Minibinder variants against a Deinococcus photolyase/cryptochrome domain protein

The target was a photolyase/cryptochrome alpha/beta domain-containing protein from Deinococcus, possibly a single domain of it. Its site combined helices, strands and a loop, with both nonpolar and charged side chains.

Target sequence: MTAPQVRRVVWIHGDSLSVTDPALSACPDAPALFVFDRPFLQAVPVAFPRLAFMYQGVRDLAAHRAGPTEIRVGSVPDELAAFAGAHHAAELHVTRNFTPDFARIVDGLRAARPDLRIIIHEPERLTSFDGPLRRFFGFWKKVEREVLHGEPAPDFPRRGHRQERR

The starting binder had 81 residues and met the site with two helices: MTPAARAKFERQKAAIQKRLRQLKVELVGTIEAKQRLEASGLSQEEKDRREAELDAILDALMADPEERMEEYFRAKAEAEQ

This is the structural model for those sequences.
Amino acid sequence: MTAPQVRRVVWIHGDSLSVTDPALSACPDAPALFVFDRPFLQAVPVAFPRLAFMYQGVRDLAAHRAGPTEIRVGSVPDELAAFAGAHHAAELHVTRNFTPDFARIVDGLRAARPDLRIIIHEPERLTSFDGPLRRFFGFWKKVEREVLHGEPAPDFPRRGHRQERR
Amino acid sequence: MTPAARAKFERQKAAIQKRLRQLKVELVGTIEAKQRLEASGLSQEEKDRREAELDAILDALMADPEERMEEYFRAKAEAEQ
């Protein structure tokens, strides 16, 4: 038995900016959303190079996938819930991030949308950046070190994105 | 490094830092403007036109910092010789 096409959306975060990401691979045509976390941006002095990197990464991803890809600023659970609603999605797909912020966002989304199936994919291996993104990373890491004067790298790791340390 | 070379380098560094802070505000604000545009009641033709304008702003924002940083690194290398 095959149901009519299941409507899906994908949540993209800083650790899933690749066309080979498990959630994106499972849903190559689905609408995808990246959210700049406004409460986080207001609470933490995130430097422009980190934001520019995220923005360019999502734009590059959008150019290399068939599904529409959107960037928003706001509360992550609220924007995900609204995005899933606007697309009449039955499923939201995301690749696991092993940080407390990820778990809290998922819990908040489950509470807001108990009817939405949240499909959490496991990362298959350590993610690396290819080609143009690698050069972009190198340039902006140099900028951070030399010009931003010891400001920490843009702080998704402190908020539960890549390579969190305690 | 001579005192004059250091003073020039410090002025260039400060200008770049100020510009990067301005670019952060512009980036976030332009993304928010695109978000509001999509939610608006404008026709699809008008949305497409205005989104192209906002995308051009975003492209310009991305181009400017790279040029500034190349100038900074060049100036730093000259000052350290």

All structures and binding effects described here were predicted computationally and should not be taken as experimental findings.

The p.Leu27Phe swap boosted predicted affinity for the target. In the binder's first helix, Leu27 had rested against target Phe48, Leu51 and Tyr55. Phenylalanine kept these partners and also reached Ala52, probably filling the nonpolar patch more completely. This mutant became the parent.

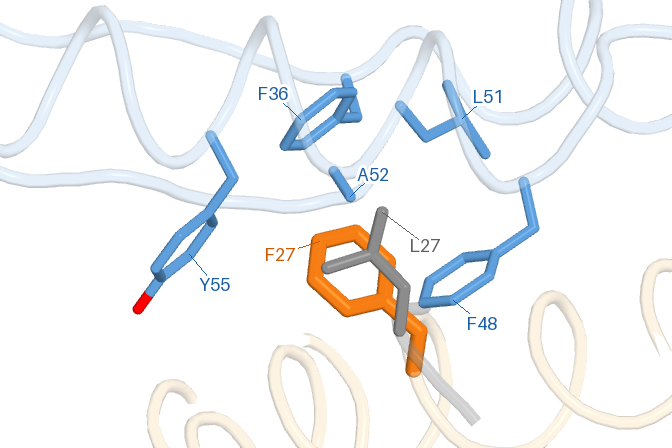
The p.Leu27Phe swap, old side chain gray and new orange, with target Phe36, Phe48, Leu51, Ala52 and Tyr55 in blue. In every panel, a dashed line is a polar contact in that particular model; the text follows the consensus of the predictions, so the two can differ.

For p.Leu58Tyr, in the second helix, binding was expected to fall sharply. Tyrosine kept leucine's contact with target Tyr55, touched Arg59, and hydrogen-bonded to Gln56 and the Ala52 backbone. However, binder Met62 lost target Tyr55, and binder Lys24 lost its hydrogen bond to the target Val46 backbone, suggesting that the ring disturbed the wider fit.

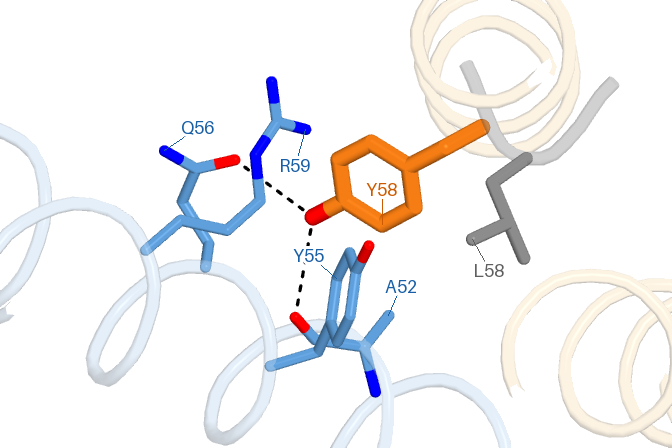
The p.Leu58Tyr swap with target Ala52, Tyr55, Gln56 and Arg59.

Mutant p.Pro65Gly showed a gain in computed affinity. The second-helix proline had leaned on target Pro49, whereas glycine only grazed Phe48. The contacts did not explain the gain, though removing proline may have eased a backbone constraint. The parent now carried p.Leu27Phe/p.Pro65Gly.

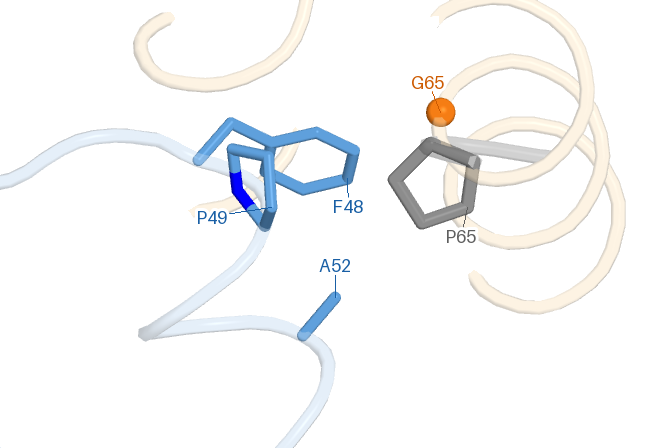
The p.Pro65Gly swap with target Phe48, Pro49 and Ala52.

The p.Gln17Ile swap left predicted affinity about the same and was not kept. Glutamine, in the first helix, had touched target Val147 and hydrogen-bonded to its backbone. Isoleucine lay against Val147 and Leu148, so nonpolar contact may have offset the lost bond.

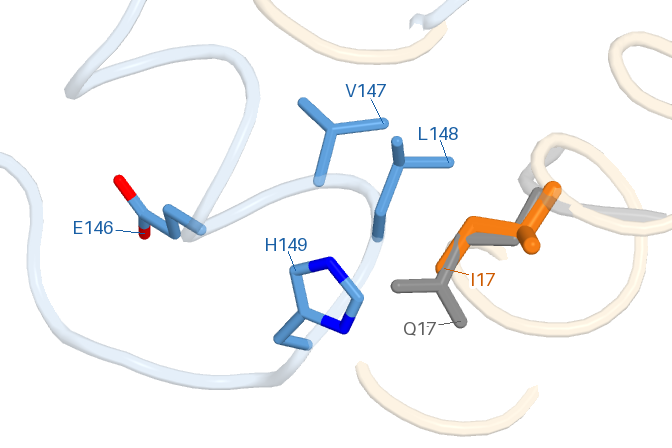
The p.Gln17Ile swap with target Glu146, Val147, Leu148 and His149.

For p.Arg74Lys, binding was expected to hold, and the parent stayed. Neither side chain made lasting contact with the target from this second-helix position, and the positive charge was preserved.

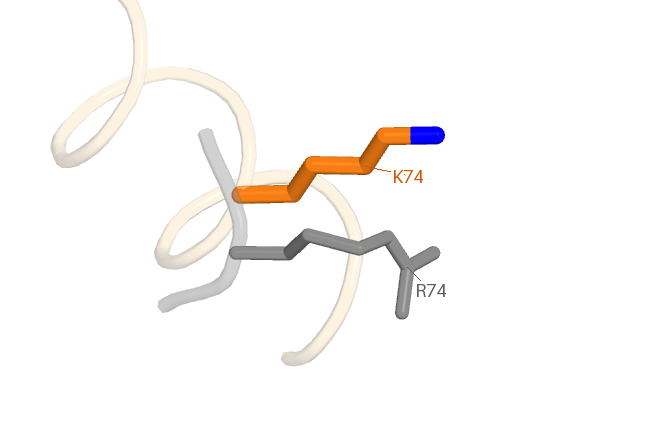
The p.Arg74Lys swap, with no target residue near enough to draw.

Mutant p.Glu32Gln showed no real change in modelled affinity and was set aside. Glutamine still touched target Val73 from the first helix but lacked glutamate's salt bridge to Arg38. That bridge apparently added little, as is common when water competes for charged groups.

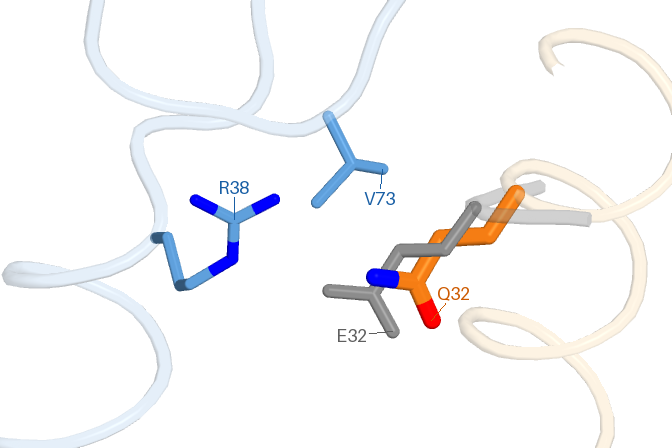
The p.Glu32Gln swap with target Arg38 and Val73.

The p.Leu20Tyr swap made little difference to predicted affinity. Leucine, in the first helix, had contacted target Pro49, and tyrosine extended this to Phe48 and Val147. The broader contact brought no evident benefit, so leucine stayed.

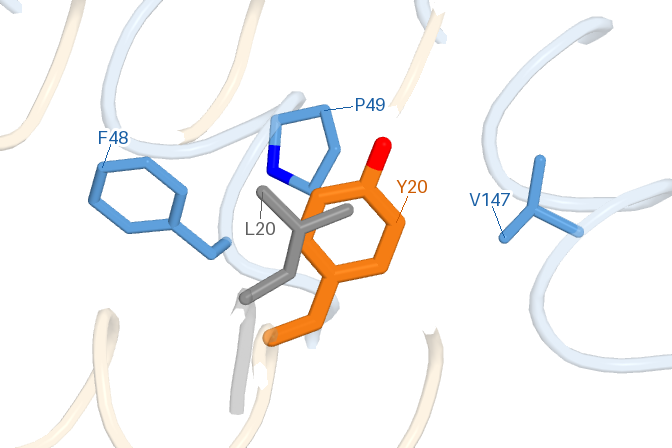
The p.Leu20Tyr swap with target Phe48, Pro49 and Val147.

For p.Lys76Glu, the model expected binding to stay level. The second-helix lysine had formed a salt bridge with target Glu146. Glutamate put a like charge beside that residue but paired with target Arg159, which may have compensated. The parent kept lysine.

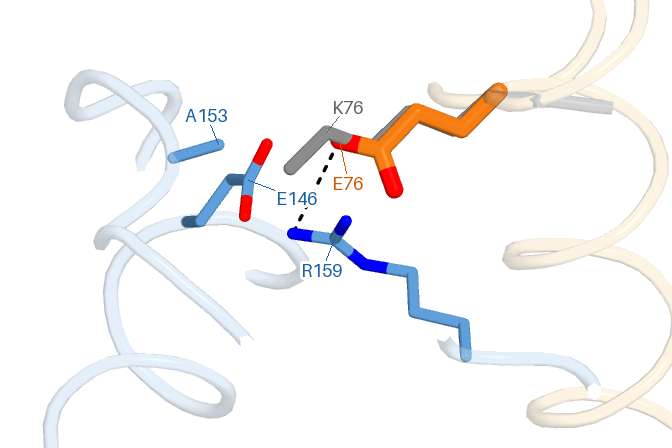
The p.Lys76Glu swap, the old binder overlaid on the new pose, with target Glu146, Ala153 and Arg159.

Mutant p.Leu61Trp showed a loss in computed affinity and was dropped. Leucine had only brushed target Phe48 from the second helix, while tryptophan pressed against Phe48, Leu51 and Ala52. The binder shifted, perhaps to accommodate the bulk. Despite new contacts elsewhere, its Leu20 left target Pro49, its Leu23 left Phe48, and its Lys24 switched backbone partners from Val46 to Val44.

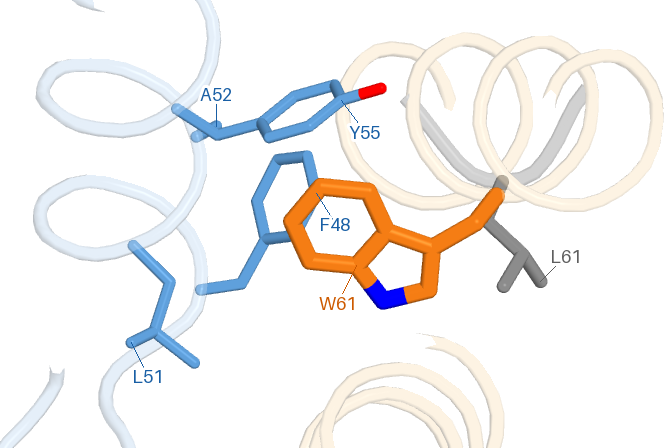
The p.Leu61Trp swap with target Phe48, Leu51, Ala52 and Tyr55.

The p.Phe27Glu swap severely compromised predicted affinity and was discarded. The mutant could not be placed reliably on the target, so its contacts were unknown. Phenylalanine had sat among target Phe48, Leu51, Ala52 and Tyr55, where a carboxylate would probably shed water without finding a countercharge.

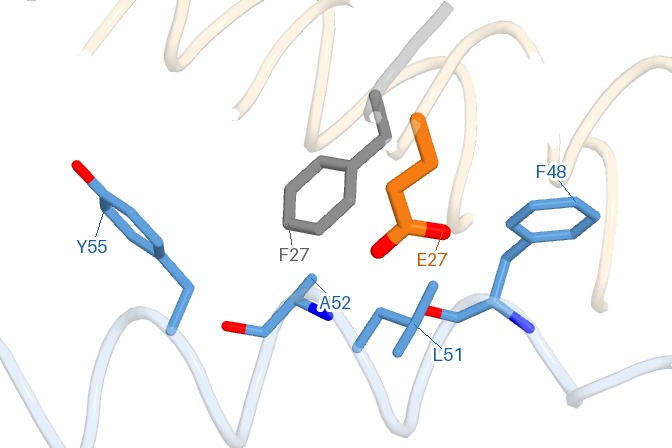
The p.Phe27Glu swap with target Phe48, Leu51, Ala52 and Tyr55.

For p.Val28Tyr, binding was predicted to hold, leaving the parent in place. This first-helix position exchanged target Val73 for Leu41 and Leu51, plausibly an even trade of nonpolar contact. A new salt bridge between binder Arg21 and target Glu151 brought no apparent net advantage.

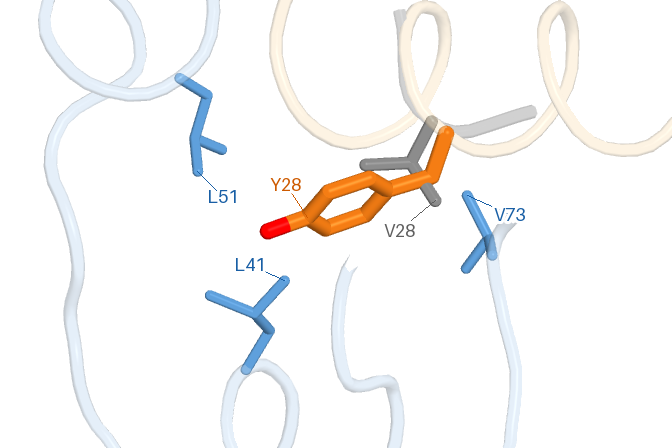
The p.Val28Tyr swap with target Leu41, Leu51 and Val73.

Mutant p.Ile31Ala showed a large loss in modelled affinity and was not kept. From the first helix, isoleucine had spanned target Phe36, Tyr55 and Val73. Alanine scarcely reached Val73, which binder Val28 also ceased to touch. The small methyl group likely left a hydrophobic hollow unfilled.

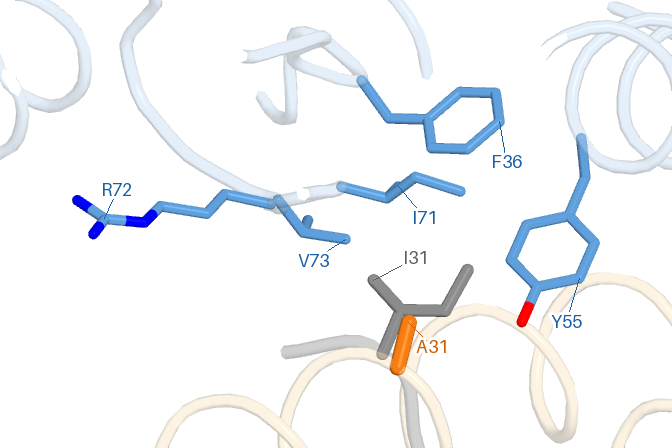
The p.Ile31Ala swap with target Phe36, Tyr55, Ile71, Arg72 and Val73.

The p.Glu80Leu swap spared predicted affinity but did not displace the parent. At this position, late in the second helix, neither residue engaged the target consistently, which probably explained the tolerance.

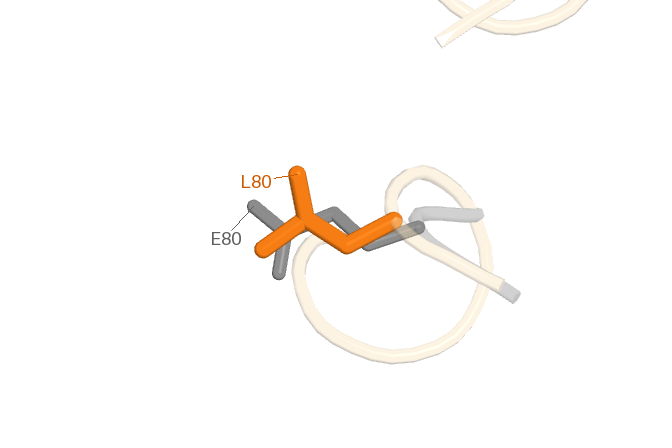
The p.Glu80Leu swap, with no target residue near enough to draw.

For p.Leu58Phe, binding was expected to fall steeply, so leucine stayed. Both residues lay against target Tyr55, and the contacts offered no explanation. Since tyrosine had fared similarly here, the likelier problem was the bulky, flat ring, with or without a hydroxyl.

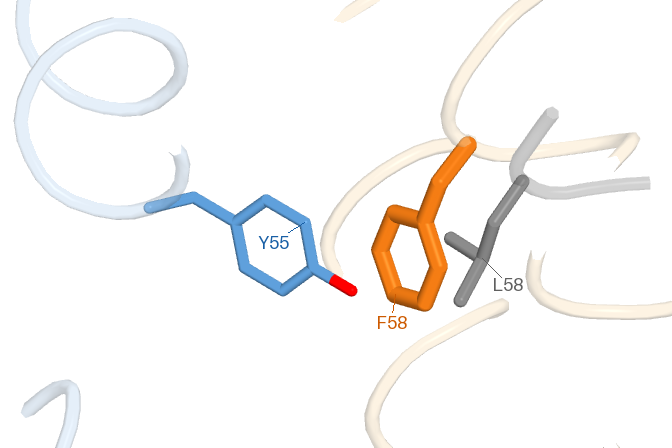
The p.Leu58Phe swap with target Tyr55.

Mutant p.Leu23Phe showed a loss in predicted affinity and was dropped. The new first-helix ring kept leucine's contact with target Phe48 and added Leu51. However, binder Phe27 lost target Phe48, binder Leu20 lost Pro49, and binder Lys24 lost its bond to Val46. The rings at 23 and 27, a helical turn apart, may have competed for space.

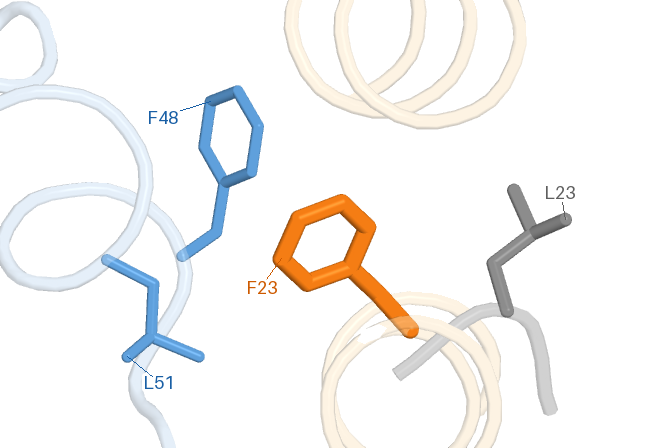
The p.Leu23Phe swap with target Phe48 and Leu51.

The best design was p.Leu27Phe/p.Pro65Gly, which had a confidently modelled interface and was predicted to bind far better than the start.

Final sequence: MTPAARAKFERQKAAIQKRLRQLKVEFVGTIEAKQRLEASGLSQEEKDRREAELDAILDALMADGEERMEEYFRAKAEAEQ

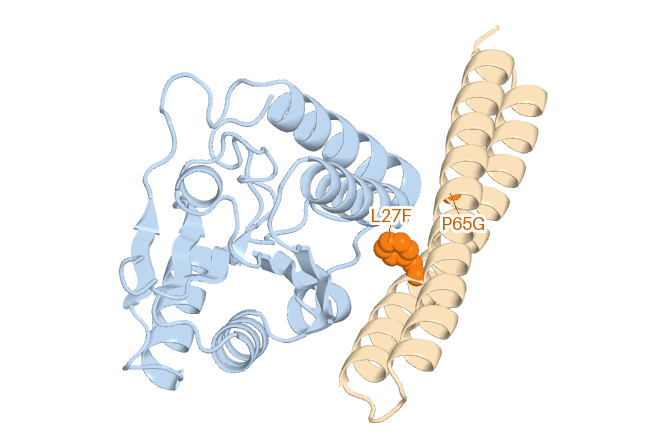
The final complex, target pale blue and binder pale orange, with side chains differing from the start as orange spheres.

Overall, the predictions favored a closely fitted hydrophobic core: phenylalanine at binder position 27 against target Phe48, Leu51, Ala52 and Tyr55, isoleucine at 31 against target Phe36, Tyr55 and Val73, and leucine at 58 against target Tyr55. They also preferred glycine to proline at 65. Binder positions 17, 20, 28, 32, 74, 76 and 80 tolerated the swaps tried, and extra contacts alone did not ensure a predicted gain. The changes to avoid in the binder, by these predictions, were a negative charge at 27, a small side chain at 31, and aromatic rings in place of the leucines at 23, 58 and 61.